The target is 5-carboxymethyl-2-hydroxymuconate Delta-isomerase from Gammaproteobacteria.

Target sequence: MPHLTIEYSKNIENDIEINDLVQAMHNSAASIDALPIGGLRTRAVARKHFLVADGHSSNTFVNVALRIAPGRSEGIKKEAGEKLFLTLKKFFSEFSDSNPVALSFEIQELDANLRWKDSNIREHMKKRSE

Starting binder sequence: SSGLTKEEILAELKRLYDEMLVILNDPHAPENIKRQARRGKRSIRRMKRKALAGPLTEKQEKRYDFLASYLDNLIKIHRRLQAQRAAAQ

Structure prediction before any mutation:
């Protein structure tokens, strides 16, 4: 169920391998006991048309959102968010030395009753381990 | 400066390398996880050579910090998958 979505300004692609960013964030989320691995879906989307702050062309942004079902305590959610944001900061640590970048992260809780899912991914994970 | 000694960096790199071998020797580990472990071994060797050659630069320290964090997460994923497999038996 957990959705981890990465939205970024396209101009980071000159310096950042996006597949590496997706993998690092996915691994960080998959390492968190409160987030089921079998339901985790991580993806990134580039934004070609964007402005950051004063609009200077060198400005970049990366926003990450974690969407989860309700029911986890505030403490569990804060711990997960701190770990995920730390991963994002570490990934961009070298980049931020030479480039203006706005990093942000938030958690969004889904409605308990307005969720629909049907997935056979866990069944296929089990078959591959046999 | 990171505050980490050469000896601390080398010891952590050895621990991480041994953990990559644990992943690679697990016949049930998913191929994606094994691929990351193989890449991890190469990255560890490169970082070890740099640490042996002299004090790490600030840029190299950031790369070390990211590498160590990334591989710790990979180890945790592998352990979670092993535990889930054991519980399903």
């Amino acid at each position: 169920m957990p959705h981890l979505t990465i939205e970024y300004s396209k101009n980071i692609e000159n310096d950042i391998e996006i597949n590496d960013l997706v993998q690092a964030m996915h691994n960080s989320a998959a390492s968190i006991d409160a987030l089921p691995i079998g339901g985790l879906r991580t993806r990134a989307v580039a934004r070609k048309h964007f402005l950051v702050a004063d609009g200077h062309s060198s400005n970049t942004f990366v926003n990450v959102a974690l969407r989860i079902a309700p029911g986890r305590s505030e403490g569990i959610k804060k711990e997960a968010g701190e770990k995920l944001f730390l991963t994002l900061k570490k990934f961009f640590s070298e980049f931020s030395d030479s480039n203006p970048v706005a990093l942000s992260f938030e958690i969004q809780e889904l409605d308990a009753n307005l969720r629909w899912k049907d997935s056979n991914i866990r069944e296929h994970m089990k078959k591959r381990s046999e | 400066s990171s505050g980490l000694t050469k000896e601390e960096i080398l010891a952590e790199l050895k621990r991480l390398y041994d953990e990559m071998l644990v992943i690679l020797n697990d016949p049930h580990a998913p191929e994606n996880i094994k691929r990351q472990a193989r890449r991890g071994k190469r990255s560890i060797r490169r970082m070890k050579r740099k640490a042996l050659a002299g004090p790490l630069t600030e840029k190299q320290e950031k790369r070390y910090d990211f590498l160590a964090s990334y591989l710790d997460n990979l180890i945790k994923i592998h352990r979670r998958l092993q535990a889930q497999r054991a519980a399903a038996q």

All structures and binding outcomes here are computational predictions, not laboratory measurements.

## Variant 1: positions 36 and 77

Changing the binder's glutamine 36 to leucine and isoleucine 77 to glutamine is predicted to weaken binding greatly. In the starting design, Gln36 on helix 2 rests against the target's Gln23 and hydrogen-bonds to its Asn27, while Ile77 on helix 3 covers target Asn27, Ala30 and Ser31. The variant cannot be placed reliably on the target, and neither change can be blamed alone. Both are dropped.

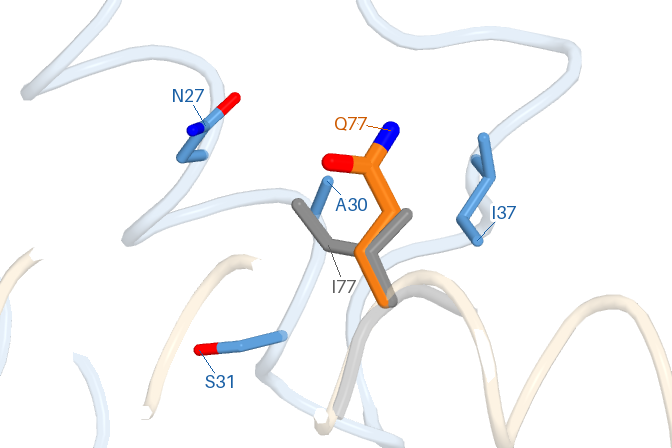
Isoleucine 77 (gray) to glutamine (orange), overlaid on the earlier design's pose, with target Asn27, Ala30, Ser31 and Ile37 in blue. Each close-up shows one of several predicted models, with close polar atoms joined by dashes; the text goes by what most predictions agree on, which may be fewer bonds.

## Variant 2: position 77

With isoleucine 77 changed to valine, computed binding goes up. Valine is still branched and nonpolar, and it keeps the contacts with target Asn27, Ala30 and Ser31. One turn away, the binder's Asn73 now touches target Ser28, so the smaller side chain may let helix 3 settle more snugly. This becomes the best design so far.

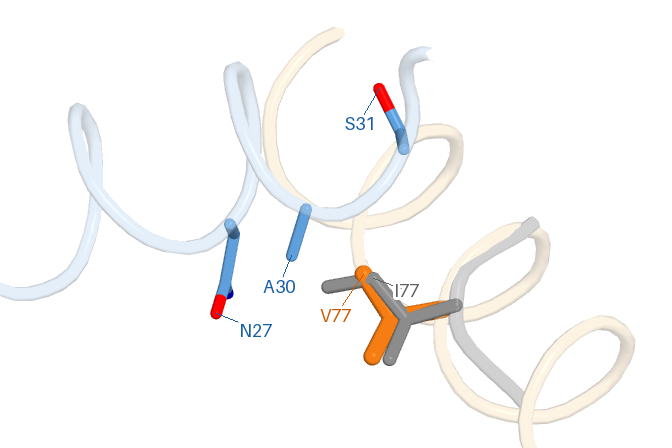
Isoleucine 77 to valine, beside target Asn27, Ala30 and Ser31.

## Variant 3: position 36

Changing glutamine 36 to threonine is expected to reduce affinity sharply. In the best design so far, glutamine hydrogen-bonds to target Gln23 and Asn27, whereas threonine only grazes them. Threonine is polar too, but is probably too short to bridge the gap from helix 2. Gln36 stays.

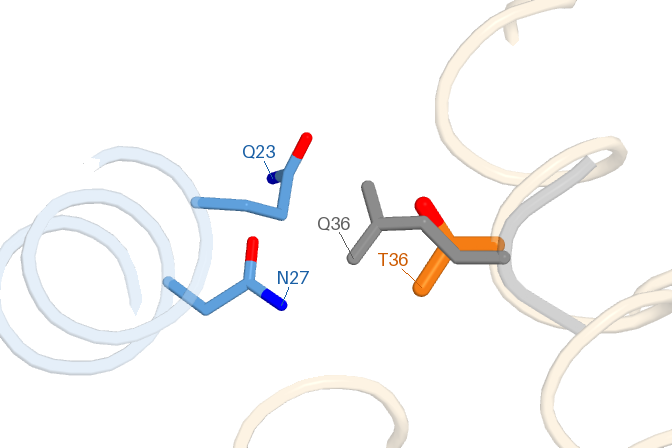
Glutamine 36 to threonine, with target Gln23 and Asn27.

## Variant 4: position 73

Changing asparagine 73 to glutamate makes computed binding fall steeply. From helix 3, asparagine lies against target Asn27 and Ser28 and hydrogen-bonds to target Lys83. Glutamate forms a salt bridge with that lysine, hydrogen-bonds to target Ser28 and Thr87, and touches target Ser31.

These attractive-looking contacts do not explain the loss. Possibly, stripping water from a charged group costs more here than the new bonds repay. Asn73 is retained.

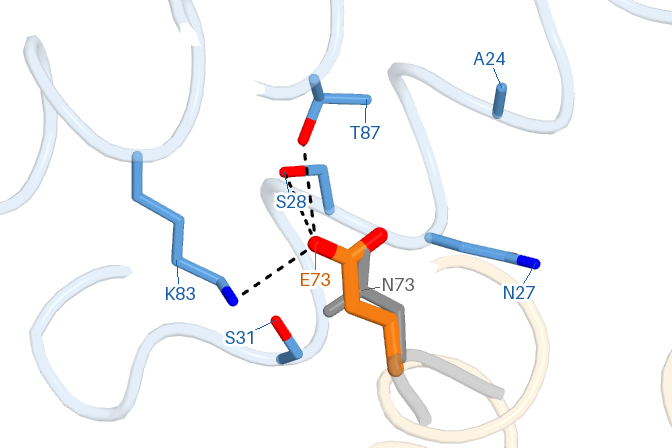
Asparagine 73 to glutamate, among target Asn27, Ser28, Ser31, Lys83 and Thr87.

## Variant 5: position 70

Changing tyrosine 70 to methionine leaves predicted binding about the same. The tyrosine, on helix 3, meets target Gln23 and Ala24, while methionine keeps only Ala24. The binder's Lys62, Phe66 and Asn73 also lose touch with target Ser93, Ala24 and Ser28, respectively. A flexible nonpolar chain seems an adequate substitute for the ring, but it brings no gain and is not kept.

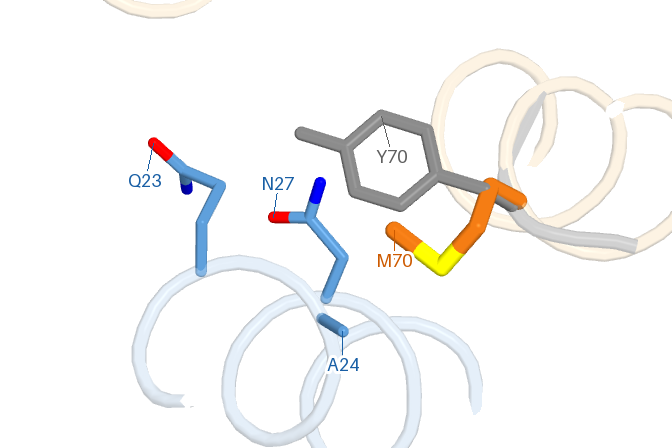
Tyrosine 70 to methionine, near target Gln23, Ala24 and Asn27.

## Variant 6: position 76

The change of lysine 76 to asparagine is predicted to diminish binding. This helix 3 lysine leans on target Ser31 and sits near another positive charge, target Lys83. Asparagine keeps the serine contact and removes the apparent repulsion, so the contacts offer no clear reason for the decline. The lysine remains.

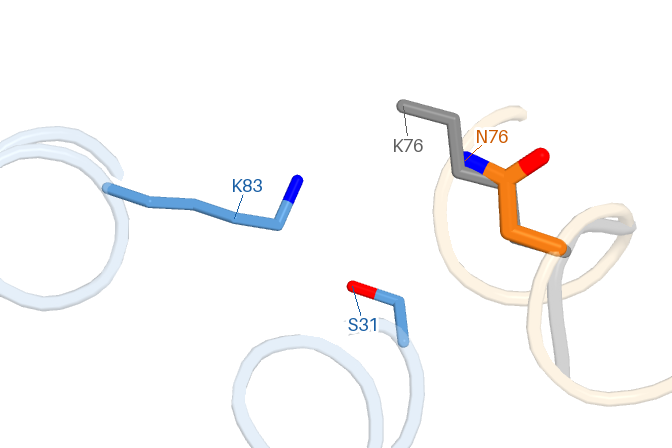
Lysine 76 to asparagine, with target Ser31 and Lys83.

## Variant 7: position 36

With glutamine 36 changed to methionine, the design is expected to be a much weaker binder. Methionine has the reach that threonine lacks and still rests on target Gln23, but the hydrogen bonds to that residue and to target Asn27 disappear. This suggests that the position needs glutamine's amide as well as its length. The change is discarded.

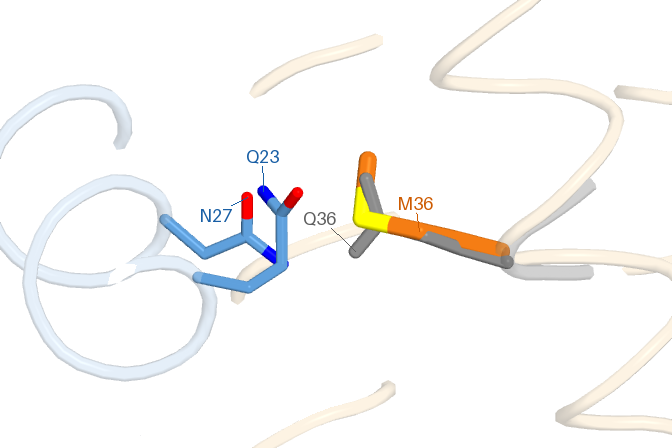
Glutamine 36 to methionine, beside target Gln23 and Asn27.

## Variant 8: position 80

Changing arginine 80 to methionine is predicted to weaken binding. Arginine reaches from helix 3 to where a target helix runs into a loop. There it hydrogen-bonds to the backbone of Ala30, Ile32, Asp33 and Leu35, forms a salt bridge with Asp33, and lies against Ser31 and Ile37.

Methionine keeps only the contact with target Ser31, which the binder's Val77 now loses. The likely cost is the missing guanidinium group, which supplies both charge and hydrogen-bond donors. Arg80 stays.

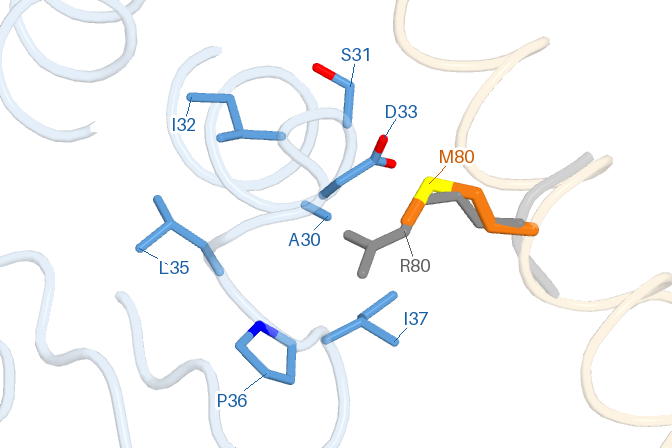
Arginine 80 to methionine, with target residues including Ala30, Ser31, Ile32, Asp33 and Leu35.

## Variant 9: position 76

When lysine 76 is changed to aspartate, computed binding goes down. Both side chains touch target Ser31, and although a negative charge might seem to suit target Lys83, no salt bridge appears. Since asparagine also fares worse, lysine may help through its length or its greater tendency to form a helix, which contacts alone cannot show. Lys76 is kept.

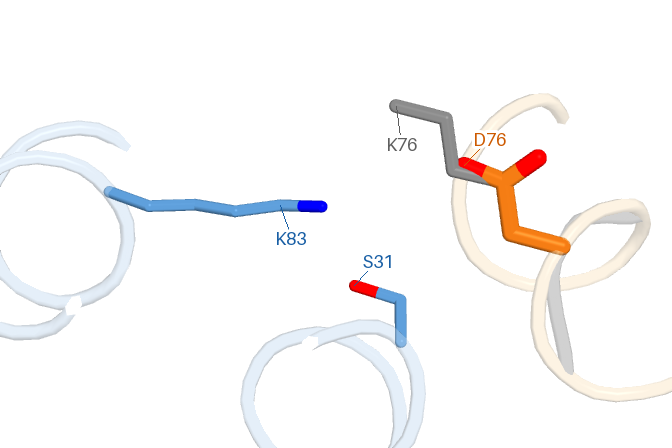
Lysine 76 to aspartate, near target Ser31 and Lys83.

## Variant 10: positions 77 and 84

Together, the changes of valine 77 to tyrosine and glutamine 84 to methionine are predicted to strengthen binding. Tyrosine gives up valine's contact with target Ser31 but keeps Asn27 and Ala30, and it extends to target Ile37 and His26, hydrogen-bonding to the histidine. Farther along helix 3, methionine settles against target Ile37 and Met125, which glutamine only brushes.

The binder's Ala88 also gains contact with target Lys126, while its Lys62 and Phe66 lose target Ser93 and Ala24. Broader packing around Ile37 plausibly helps, though the credit cannot be divided between the changes. Both enter the best design so far.

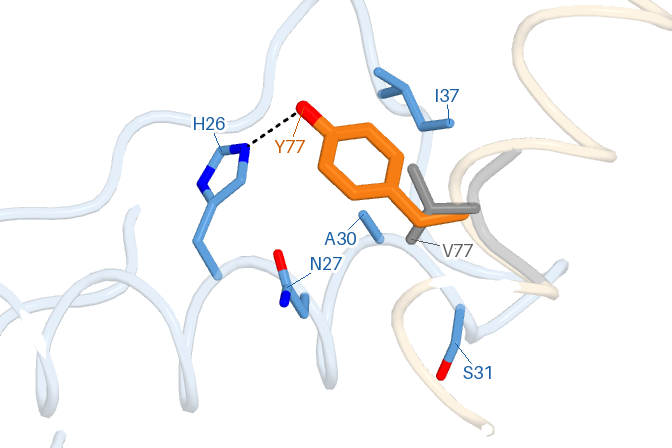
Valine 77 to tyrosine, among target His26, Asn27, Ala30, Ser31 and Ile37.

## Variant 11: position 77

Changing tyrosine 77 to asparagine is expected to reduce affinity greatly. Asparagine touches target Ala30 and hydrogen-bonds to the backbone of target Asn27 and Ser31, but no longer reaches His26 or Ile37. The binder's Arg80 also loses its salt bridge to target Asp33 and its packing against Ser31 and Ile37.

Contacts gained by the binder's Lys62, Phe66 and Tyr70 do not compensate. This patch seems to prefer a side chain with nonpolar surface, which may also help position Arg80. Tyr77 remains.

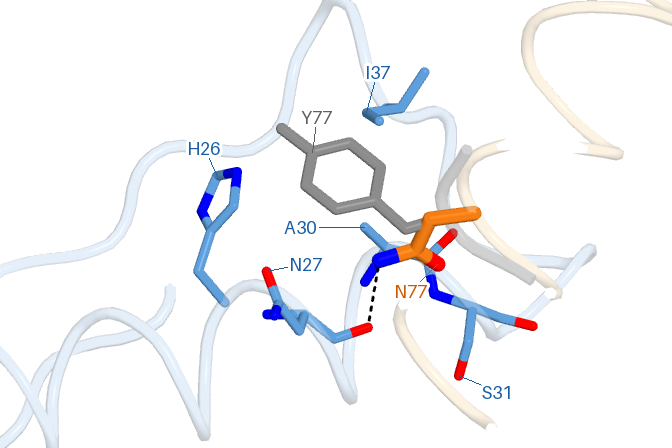
Tyrosine 77 to asparagine, with target His26, Asn27, Ala30, Ser31 and Ile37.

## Variant 12: position 43

With serine 43 changed to valine, computed binding is essentially unchanged. Neither side chain makes lasting contact with the target from this helix 2 site, which fits the neutral result. The binder's Phe66 regains target Ala24 without evident benefit, and the serine is retained.

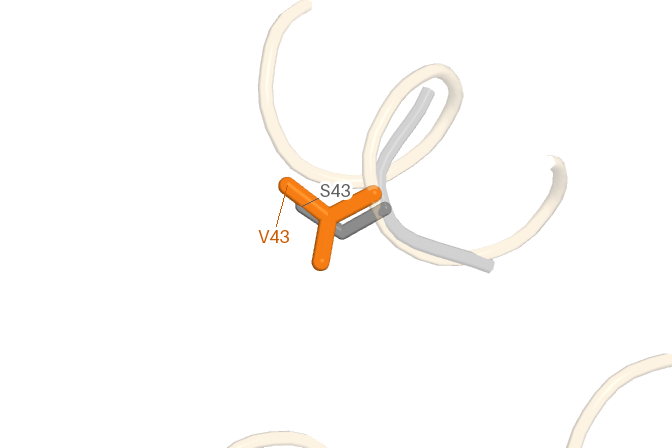
Serine 43 to valine, with no target residue close enough to draw.

## Variant 13: position 33

The change of isoleucine 33 to histidine is predicted to boost binding. Neither residue, on helix 2, steadily touches the target, so the effect is probably indirect. The neighboring binder residue Asn32 gains a hydrogen bond to target Gln23, while the binder's Met84 loses target Met125. Histidine may shift how this part of the helix sits, though the contacts do not establish that. The variant becomes the best design so far.

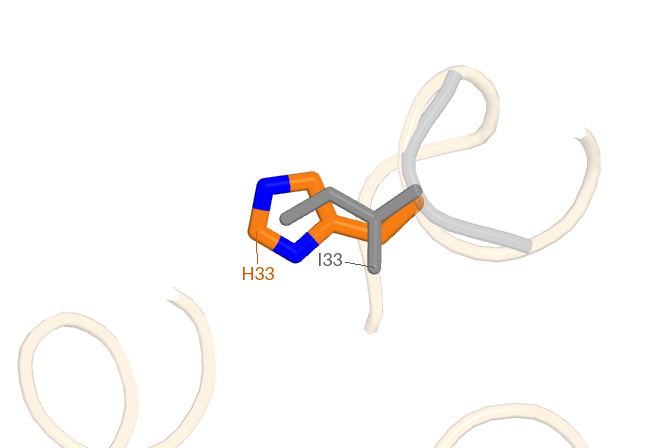
Isoleucine 33 to histidine, with no target residue near enough to show.

## Variant 14: position 66

Changing phenylalanine 66 to arginine is predicted to weaken binding severely. The ring, on helix 3, nestles against target Ala24, Lys90 and Phe91, and with arginine no dependable bound arrangement emerges. A methyl group, a lysine's hydrocarbon stem and an aromatic ring make a largely nonpolar site, where a positive charge is probably unwelcome. Phe66 stays.

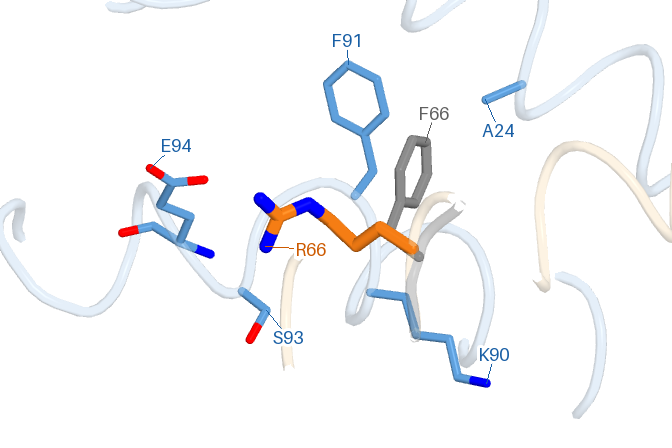
Phenylalanine 66 to arginine, overlaid on the earlier design's pose, with target Ala24, Lys90, Phe91, Ser93 and Glu94.

## Variant 15: position 62

Trimming lysine 62 to alanine has little effect on predicted affinity. The lysine, early in helix 3, touches target Ser93 and forms a salt bridge with target Asp97. Alanine loses the bridge and scarcely reaches the serine. The charge pair apparently adds little, as is common where water competes for both partners. With no gain, the change is not carried forward.

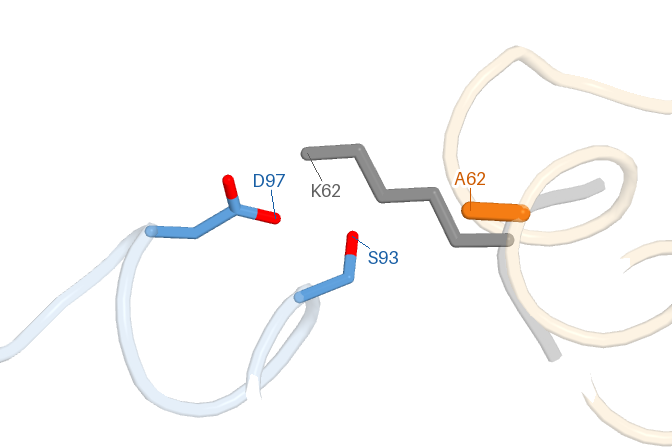
Lysine 62 to alanine, beside target Ser93 and Asp97.

## Variant 16: position 80

With arginine 80 changed to glutamine, the design is expected to be a weaker binder. Glutamine hydrogen-bonds to target Asp33 and touches Ile37, and the binder's Met84 regains target Met125. However, the salt bridge and arginine's web of backbone hydrogen bonds are lost. A shorter, neutral donor seems to do only part of the job, so Arg80 is kept.

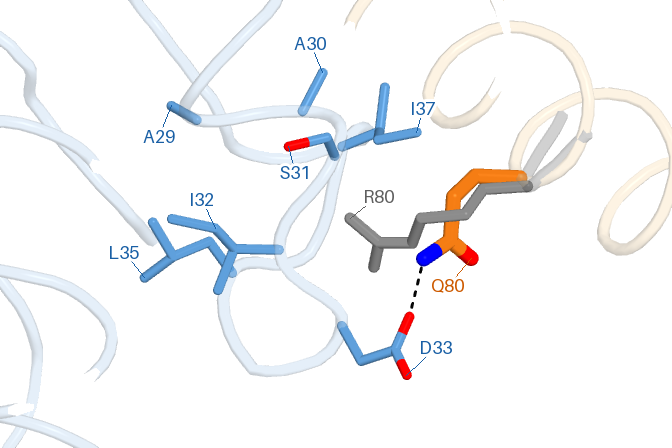
Arginine 80 to glutamine, with target residues including Ala30, Ile32, Asp33, Leu35 and Ile37.

## Variant 17: positions 36 and 80

Changing glutamine 36 to tyrosine along with arginine 80 to glycine sends computed binding far down. The variant has no trustworthy placement from which to read new contacts. It removes both the amide that bonds to target Asn27 and the side chain that holds the loop around target Asp33, and glycine may also loosen helix 3. Either change could be responsible, and neither is adopted.

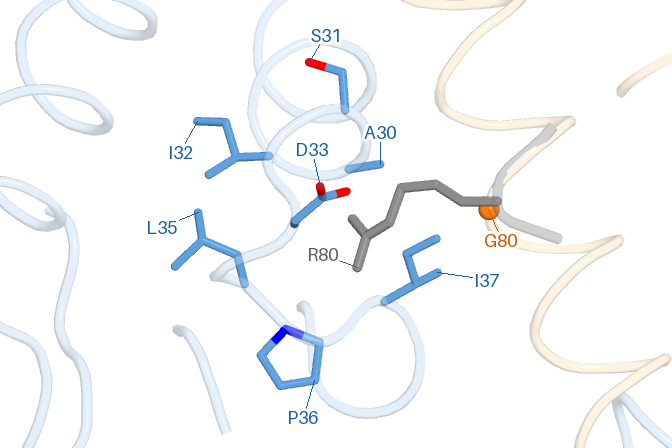
Arginine 80 to glycine, with target residues including Ala30, Ile32, Asp33, Leu35 and Ile37.

## Variant 18: position 36

On its own, glutamine 36 to tyrosine is predicted to diminish binding greatly. Tyrosine still lies against target Gln23 but loses the hydrogen bond to target Asn27, and the binder's Asn32 loses its bond to Gln23. This change is therefore damaging even with Arg80 present. As with threonine and methionine, the missing bond to Asn27 is a likely cause, and Gln36 stays.

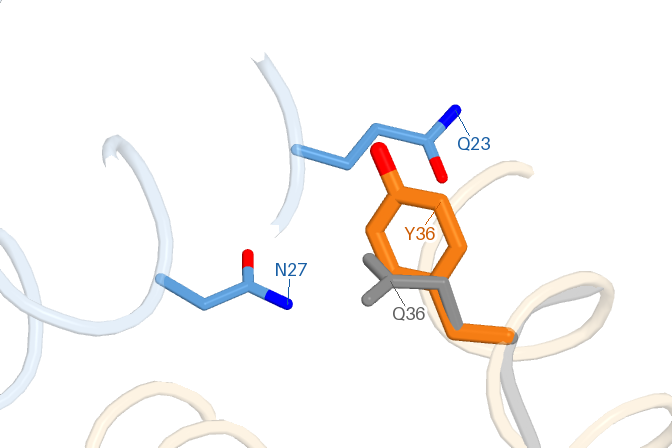
Glutamine 36 to tyrosine, near target Gln23 and Asn27.

## The final design

The best design overall is variant 13, which is expected to be a much stronger binder than the starting design. It carries isoleucine 33 to histidine, isoleucine 77 to tyrosine (by way of valine) and glutamine 84 to methionine.

Final binder sequence: SSGLTKEEILAELKRLYDEMLVILNDPHAPENHKRQARRGKRSIRRMKRKALAGPLTEKQEKRYDFLASYLDNLIKYHRRLQAMRAAAQ

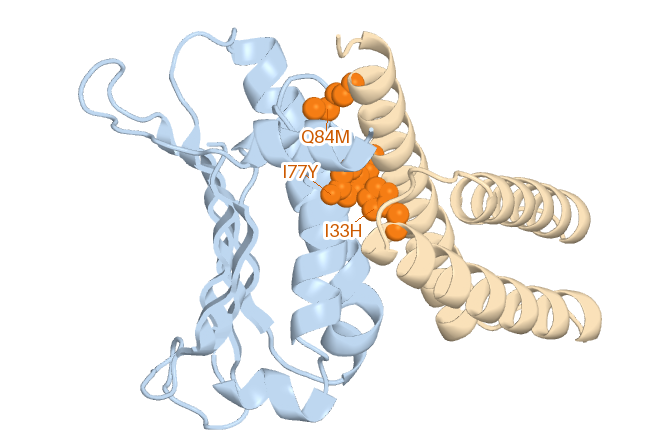
The whole final complex, with the target in pale blue, the binder in pale orange and side chains that differ from the start as orange spheres.

## What this target wants from a binder

The predictions favor an interface carried mainly by the binder's helix 3, with nonpolar packing alongside well-placed hydrogen bonds. Phe66 suits the patch formed by target Ala24, Lys90 and Phe91. Position 77 favors nonpolar surface over target Ala30, and does best as a tyrosine reaching target His26 and Ile37, in company with Met84. Arg80 offers the length, charge and donors to hold the loop around target Asp33. On helix 2, Gln36 brings an amide to target Asn27 and outperforms every replacement tried, while His33 appears to help indirectly.

The predictions argue against arginine at binder position 66, glutamate in place of Asn73, asparagine at 77 and uncharged replacements at 80. They also prefer Lys76 to asparagine or aspartate, despite the like charge nearby. Positions 43, 62 and 70 tolerate the changes tried. Throughout, a salt bridge alone is a poor guide to computed binding: the one at position 62 is dispensable, and the one gained at 73 accompanies a large loss.